User: The target is the LexA repressor from Gammaproteobacteria: MKALTARQQQVYDLVRDHISQTGMPPTRAEIASQLGFRSPNAAEEHLKALARKGVIEIVSGASRGIRFAT

The starting nanobody, numbered sequentially along its chain, is: QVQLVESGGGLVQAGGSLRLSCAASGSSIKNYILGWYRQAPGKQREVVATSSTSGIAAYADSVKGRFTISRDNDKNTVDLQMNNLKPEDTADYYCRAFRFGGSGSADEYWGQGTQVTVSS

Co-folded model of the target and the binder:
Amino acid sequence: MKALTARQQQVYDLVRDHISQTGMPPTRAEIASQLGFRSPNAAEEHLKALARKGVIEIVSGASRGIRFAT
Amino acid sequence: QVQLVESGGGLVQAGGSLRLSCAASGSSIKNYILGWYRQAPGKQREVVATSSTSGIAAYADSVKGRFTISRDNDKNTVDLQMNNLKPEDTADYYCRAFRFGGSGSADEYWGQGTQVTVSS
Repeated sequence: MKALTARQQQVYDLVRDHISQTGMPPTRAEIASQLGFRSPNAAEEHLKALARKGVIEIVSGASRGIRFAT
Repeated sequence: QVQLVESGGGLVQAGGSLRLSCAASGSSIKNYILGWYRQAPGKQREVVATSSTSGIAAYADSVKGRFTISRDNDKNTVDLQMNNLKPEDTADYYCRAFRFGGSGSADEYWGQGTQVTVSS
């Protein structure tokens, strides 16, 4: 598993915690709001970085389309 | 290992109700996040409703106030009560059991699906 930057780790942990608490992944807007990003697009870029490192998958076209590797 | 079997799908007129049931076997669902998902033709599978391990329910905006998820750890079931159904609710509905494992891994199980058709 490739190492995550501090910011990538924050996003990863938020996604995992949101799923644990609610049963659903957060939206990009929810990630941006909770971590203080300027926009949902900023959250999207961090999610893409996590996906490139293989720690999540992104389901295009779905607002909650984040899956963890099984 | 968990096996999931959905039932209760069918054809219903708009405004009607259906109750879907998901029976789990193999292991207790107690420590799993449970959910109902759906996939309409030509669309991606989307989350409909979830129940956390502590029983907290969450819903997609499109179904809030109309659908209710309920888990029963003793019966090893998770049900979806669907009221005031609309044609846009037409889809294959899938039950899912999910839990995080150690070291970034996860366990995920899906049922085979049950078809819901809502006619106008």

Reply: All structures and binding outcomes here are computer predictions, not measurements.

User: The first trial is Ala58Ile in the binder's CDR2, where alanine rests against target Thr22 and Met24. Can this variant out-bind the starting design, our reference?

Reply: No, it is predicted to fall short. No reliable pose emerges, so the new contacts are unknown, but the branched isoleucine may need more room than this spot offers.

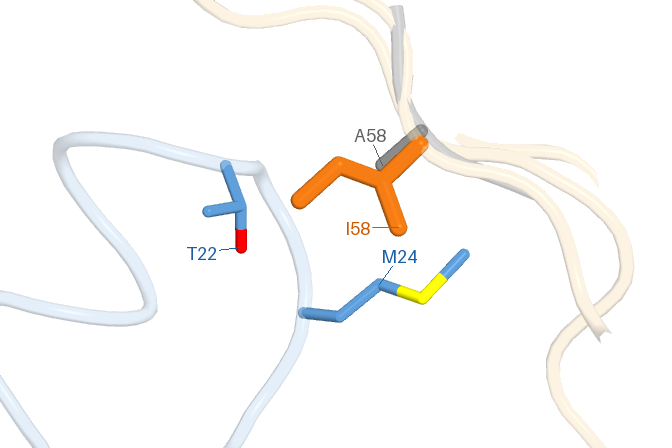
Ala58Ile is overlaid on the earlier pose, with the old side chain gray, the new one orange, and target Thr22 and Met24 blue. The close-ups each come from a single predicted structure, whose polar contacts are dashed; a bond that most other predictions lack is treated as absent in the text.

User: In CDR3, Glu108 lies against target Thr70. True or false: with Glu108Asn, the nanobody no longer binds as well as the reference.

Reply: True, it is predicted to bind less well, and its placement is uncertain. Asparagine is shorter and neutral, so glutamate's reach or charge may matter.

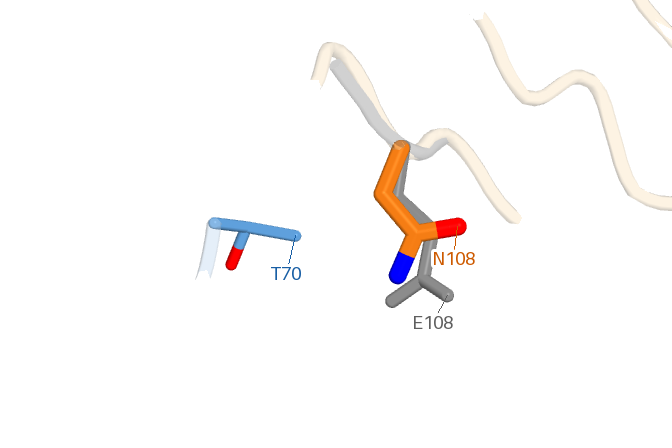
Glu108Asn is overlaid on the earlier pose beside target Thr70.

User: Phe98Trp and Glu108Phe change CDR3 residues that touch target Ile19 and Thr70, respectively. Is the pair a gain, a loss or neutral for binding?

Reply: A predicted loss, with no dependable pose. Tryptophan might crowd target Ile19, and phenylalanine removes a charge, but their effects cannot be separated.

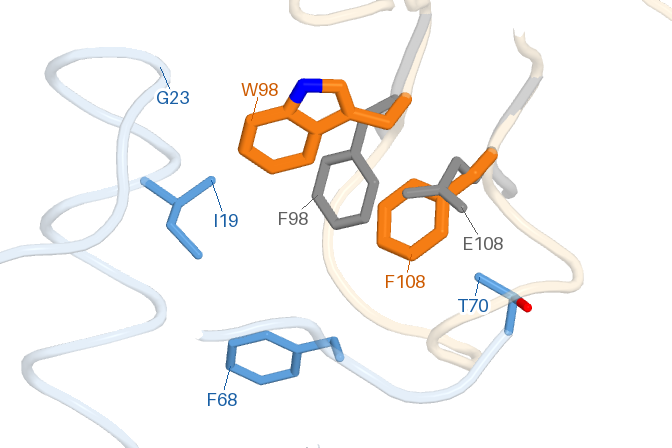
Phe98Trp and Glu108Phe are overlaid on the earlier pose near target Ile19, Gly23, Phe68 and Thr70.

User: Gly101 in CDR3 grazes target Arg16. Assess whether Gly101Ser damages binding.

Reply: It doesn't; predicted binding improves, and Gly101Ser joins the reference. Serine makes no consistent target contact, so contacts don't explain the gain. It may steady the loop, being less flexible than glycine.

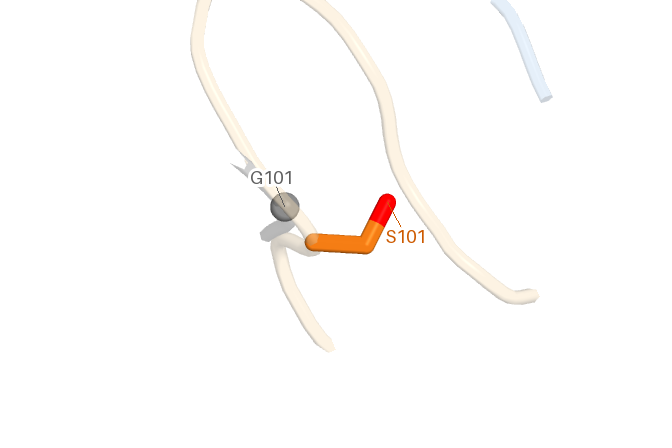
Gly101Ser is shown with no target residue close enough to draw.

User: In CDR2, Ser52 brushes target Ser20 and Gln21, and Tyr59 just reaches target Met24. Can Ser52Thr with Tyr59Asp out-bind the new reference?

Reply: No, it falls far short in the prediction and has no trustworthy pose. Replacing an aromatic ring with a charge near the target's methionine could be costly, though neither mutation is tested alone here.

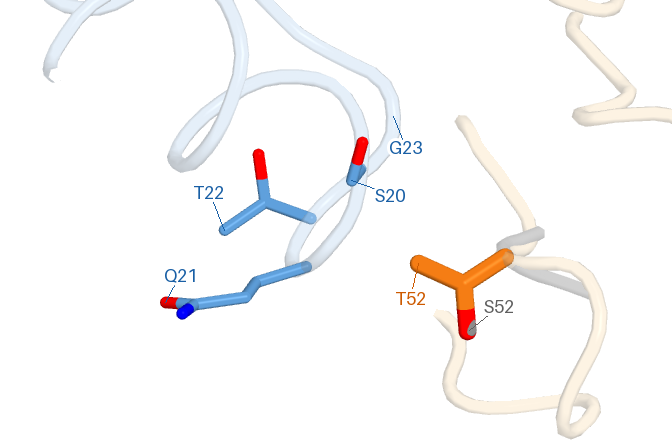
Ser52Thr is overlaid on the earlier pose beside target Ser20, Gln21, Thr22 and Gly23.

User: Next come Ser52Glu and, in CDR3, Gly102Thr. The serine lightly touches target Ser20 and Gln21, and the glycine skims target Arg16. True or false: this pair binds less well than the reference.

Reply: True, predicted binding is much weaker. The new contacts are unresolved. A long, charged glutamate may fit poorly, or threonine may hinder a bend that glycine allows.

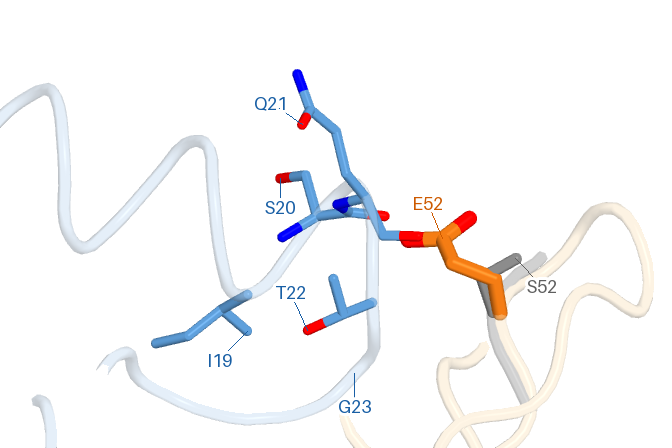
Ser52Glu is overlaid on the earlier pose along target Ile19 through Gly23.

User: Ala106 in CDR3 shares a backbone-to-backbone hydrogen bond with target Ala69. Label Ala106Tyr as gain, loss or neutral.

Reply: A large predicted loss, leaving the pose in doubt. That bond requires the two main chains to lie close, and a bulky ring could hold them apart.

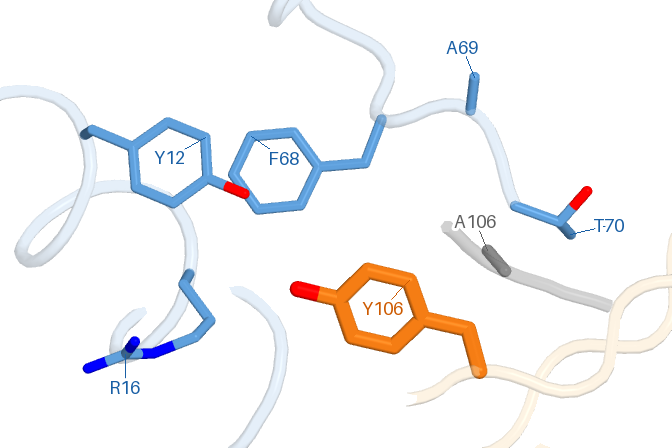
Ala106Tyr is shown with target Tyr12, Arg16, Phe68, Ala69 and Thr70.

User: Thr53 in CDR2 has no stable target contact, while Ala106 bonds to the backbone of target Ala69. Assess whether Thr53Leu with Ala106Asp damages binding.

Reply: It does; modelled binding suffers badly, and no clear arrangement emerges. Aspartate may be hard to bury where the backbones meet, although the leucine could also contribute.

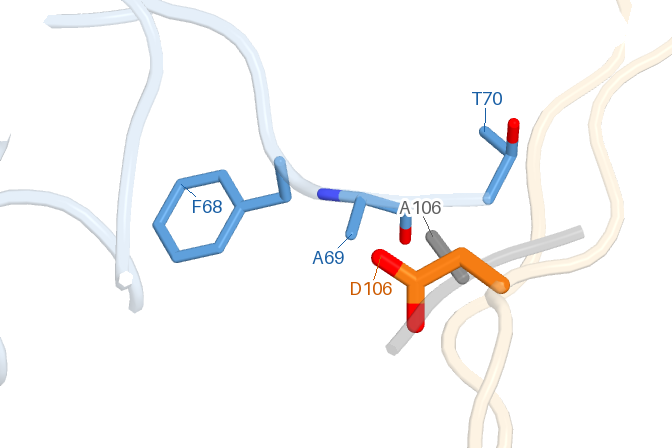
Ala106Asp is overlaid on the earlier pose near target Phe68, Ala69 and Thr70.

User: Ile33 in CDR1 sits against target Ile19 and Gly23, and the binder's Ala58 against target Thr22 and Met24. Can Ile33Leu with Ala58Met beat the reference?

Reply: No, it is expected to bind far more weakly, and its contacts are uncertain. Both positions stay hydrophobic, which suggests a problem of shape or size at one or both.

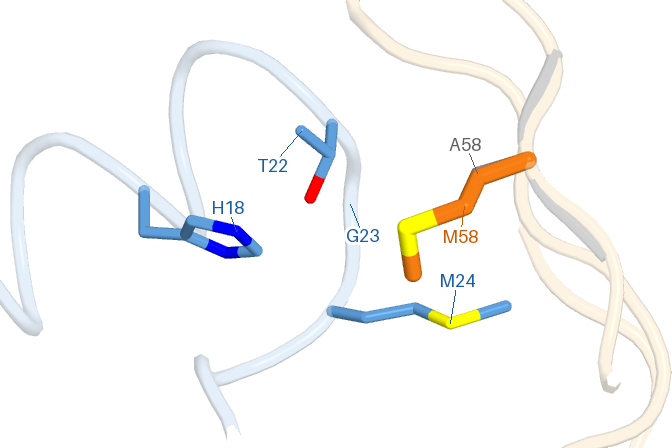
Ala58Met is overlaid on the earlier pose near target His18, Thr22, Gly23 and Met24.

User: Ala58Phe comes with Tyr59Ile. The alanine meets target Thr22 and Met24, and the tyrosine only skims that methionine. True or false: binding falls below the reference.

Reply: True, computed binding declines, without a reliable pose. Every variant with a larger residue at binder position 58 has fared worse, which fits a tight space, though Tyr59Ile may share the blame.

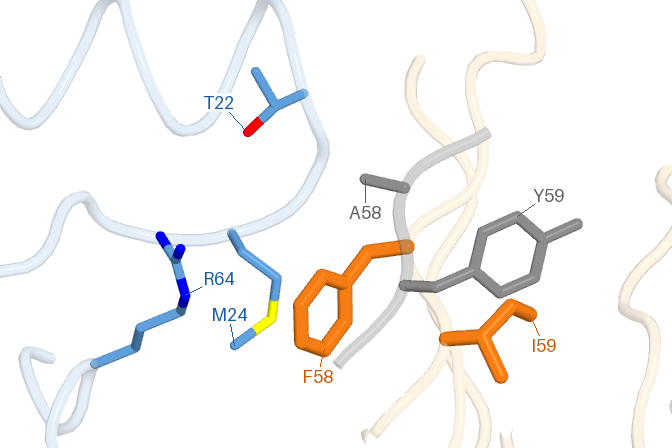
Ala58Phe and Tyr59Ile are shown with target Thr22, Met24 and Arg64.

User: Thr50 in CDR2 hydrogen-bonds to the backbone of target Thr22 and nestles against target Gly23 and Met24. Is Thr50Lys a gain, a loss or neutral?

Reply: A large loss in predicted binding. Where the lysine lands is unclear, but its long, charged side chain probably cannot reproduce threonine's short hydrogen bond and close fit.

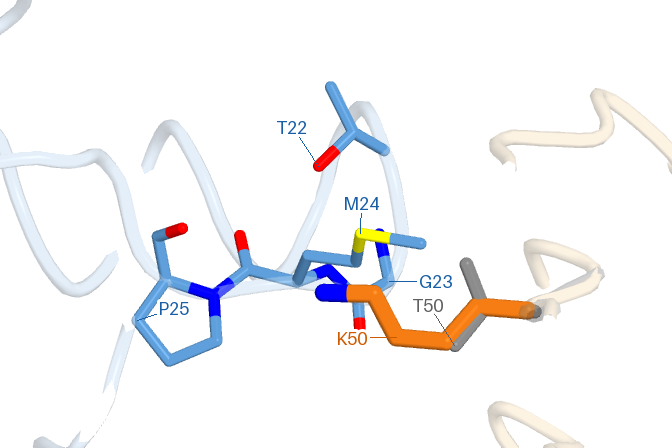
Thr50Lys is overlaid on the earlier pose beside target Thr22, Gly23, Met24 and Pro25.

User: Phe100 in CDR3 presses against target Arg16, Ile19 and Phe68. Assess whether Phe100Tyr harms binding.

Reply: It does; predicted binding drops sharply, and the complex is poorly defined. Tyrosine adds only a hydroxyl, so this largely nonpolar patch may lack either the room or a hydrogen-bond partner for it.

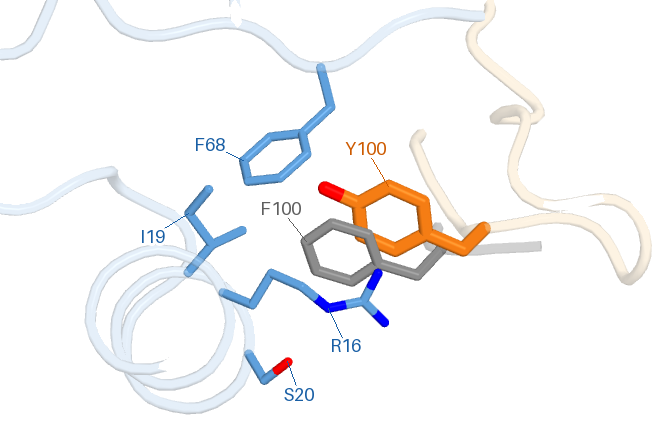
Phe100Tyr is overlaid on the earlier pose among target Arg16, Ile19, Ser20 and Phe68.

User: Tyr59Leu and Gly102Ala replace residues in glancing contact with target Met24 and Arg16, respectively. Can this variant out-bind the reference?

Reply: No, its computed binding falls far short, with no dependable pose. Such light contacts don't explain so large a drop. The binder may need a ring at 59, glycine's flexibility at 102, or both.

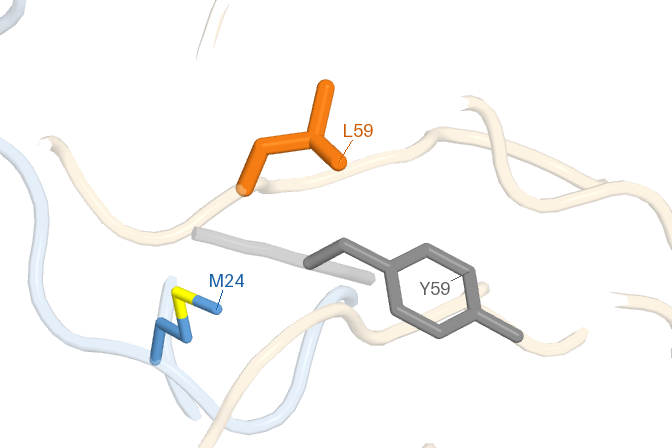
Tyr59Leu is shown beside target Met24.

User: Ser52Thr now comes with Tyr59Phe. The serine grazes target Ser20 and Gln21, and the tyrosine grazes target Met24. True or false: the pair binds less well than the reference.

Reply: False; it is predicted to bind far better, and both mutations join Gly101Ser in the reference. Thr52 sits against target Thr22, Phe59 still only brushes target Met24, and the binder's Glu108 gains a salt bridge to target Arg67. Adding a methyl at 52 and removing a hydroxyl at 59 may let the whole nanobody seat better, but this trial cannot divide the credit.

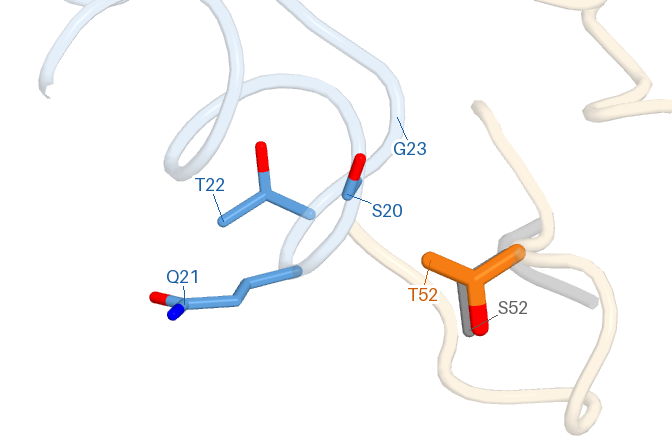
Ser52Thr is shown with target Ser20, Gln21, Thr22 and Gly23.

User: Phe59Tyr restores the hydroxyl to the ring that brushes target Met24, keeping Thr52. Label it gain, loss or neutral.

Reply: A large predicted loss. The pose shifts, and Tyr59 has no lasting target contact. Phe59 therefore matters, at least alongside Thr52. Its light contact hardly explains why, though the hydroxyl may favor a different seating.

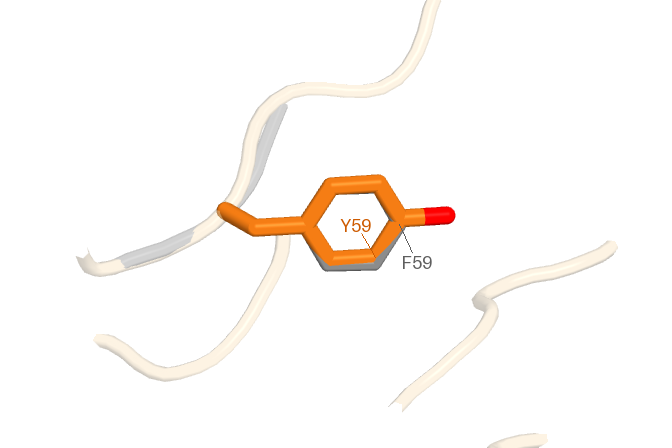
Phe59Tyr is shown with the old binder overlaid on the new pose and no target residue close enough to draw.

User: Thr50Asn comes with Phe100Leu. The threonine bonds to target Thr22's backbone and touches Gly23 and Met24, while the phenylalanine meets target Arg16, Ile19 and Phe68. Assess whether the pair damages binding.

Reply: It does; modelled binding suffers greatly, and the new contacts cannot be assigned. Asparagine may miss threonine's hydrogen-bond geometry, and leucine may cover less surface than the ring. Either could account for the loss.

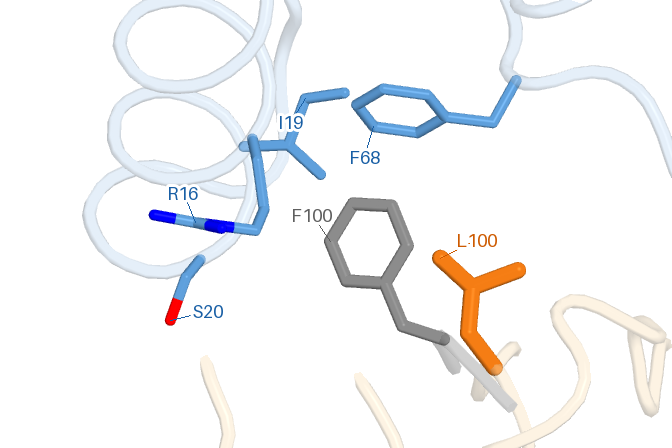
Phe100Leu is shown with target Arg16, Ile19, Ser20 and Phe68.

User: Which design is best overall?

Reply: The one carrying Ser52Thr, Tyr59Phe and Gly101Ser. It is predicted to bind far better than the start, with moderate confidence in its interface.

Its sequence is: QVQLVESGGGLVQAGGSLRLSCAASGSSIKNYILGWYRQAPGKQREVVATSTTSGIAAFADSVKGRFTISRDNDKNTVDLQMNNLKPEDTADYYCRAFRFSGSGSADEYWGQGTQVTVSS

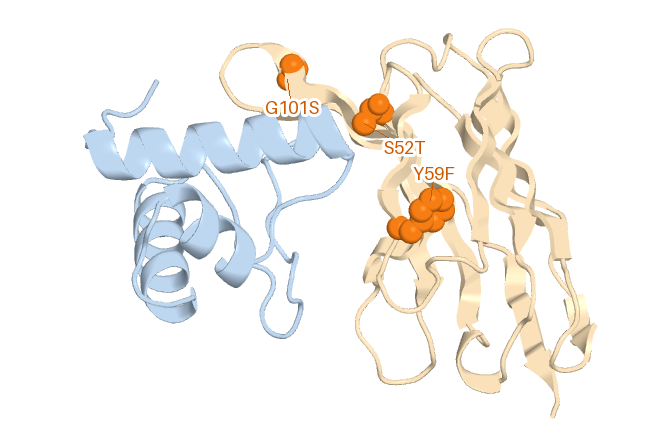
The final complex shows the target in pale blue and the binder in pale orange, with Ser52Thr, Tyr59Phe and Gly101Ser as orange spheres.

User: What does this target want from a binder?

Reply: The predictions favor hydrophobic cover for target Ile19, supplied by the binder's Ile33, Phe98 and Phe100, the last also meeting target Arg16 and Phe68. Along target Thr22 to Met24, they favor compact binder residues: framework Val47, Thr52, Ala58, and Thr50 with its hydrogen bond to the target backbone.

Near the end of the target chain, they favor a small binder residue at 106, pairing with target Ala69's backbone, and glutamate at 108, reaching target Arg67. The binder's Ser101 and, alongside Thr52, Phe59 also help despite little direct contact.

The predictions argue against bulk at binder positions 58 and 106, lysine at 50, asparagine at 108, and a ring hydroxyl at 100 or, with Thr52 present, at 59. Keeping Gly102 looks prudent, though it is only ever changed alongside another mutation.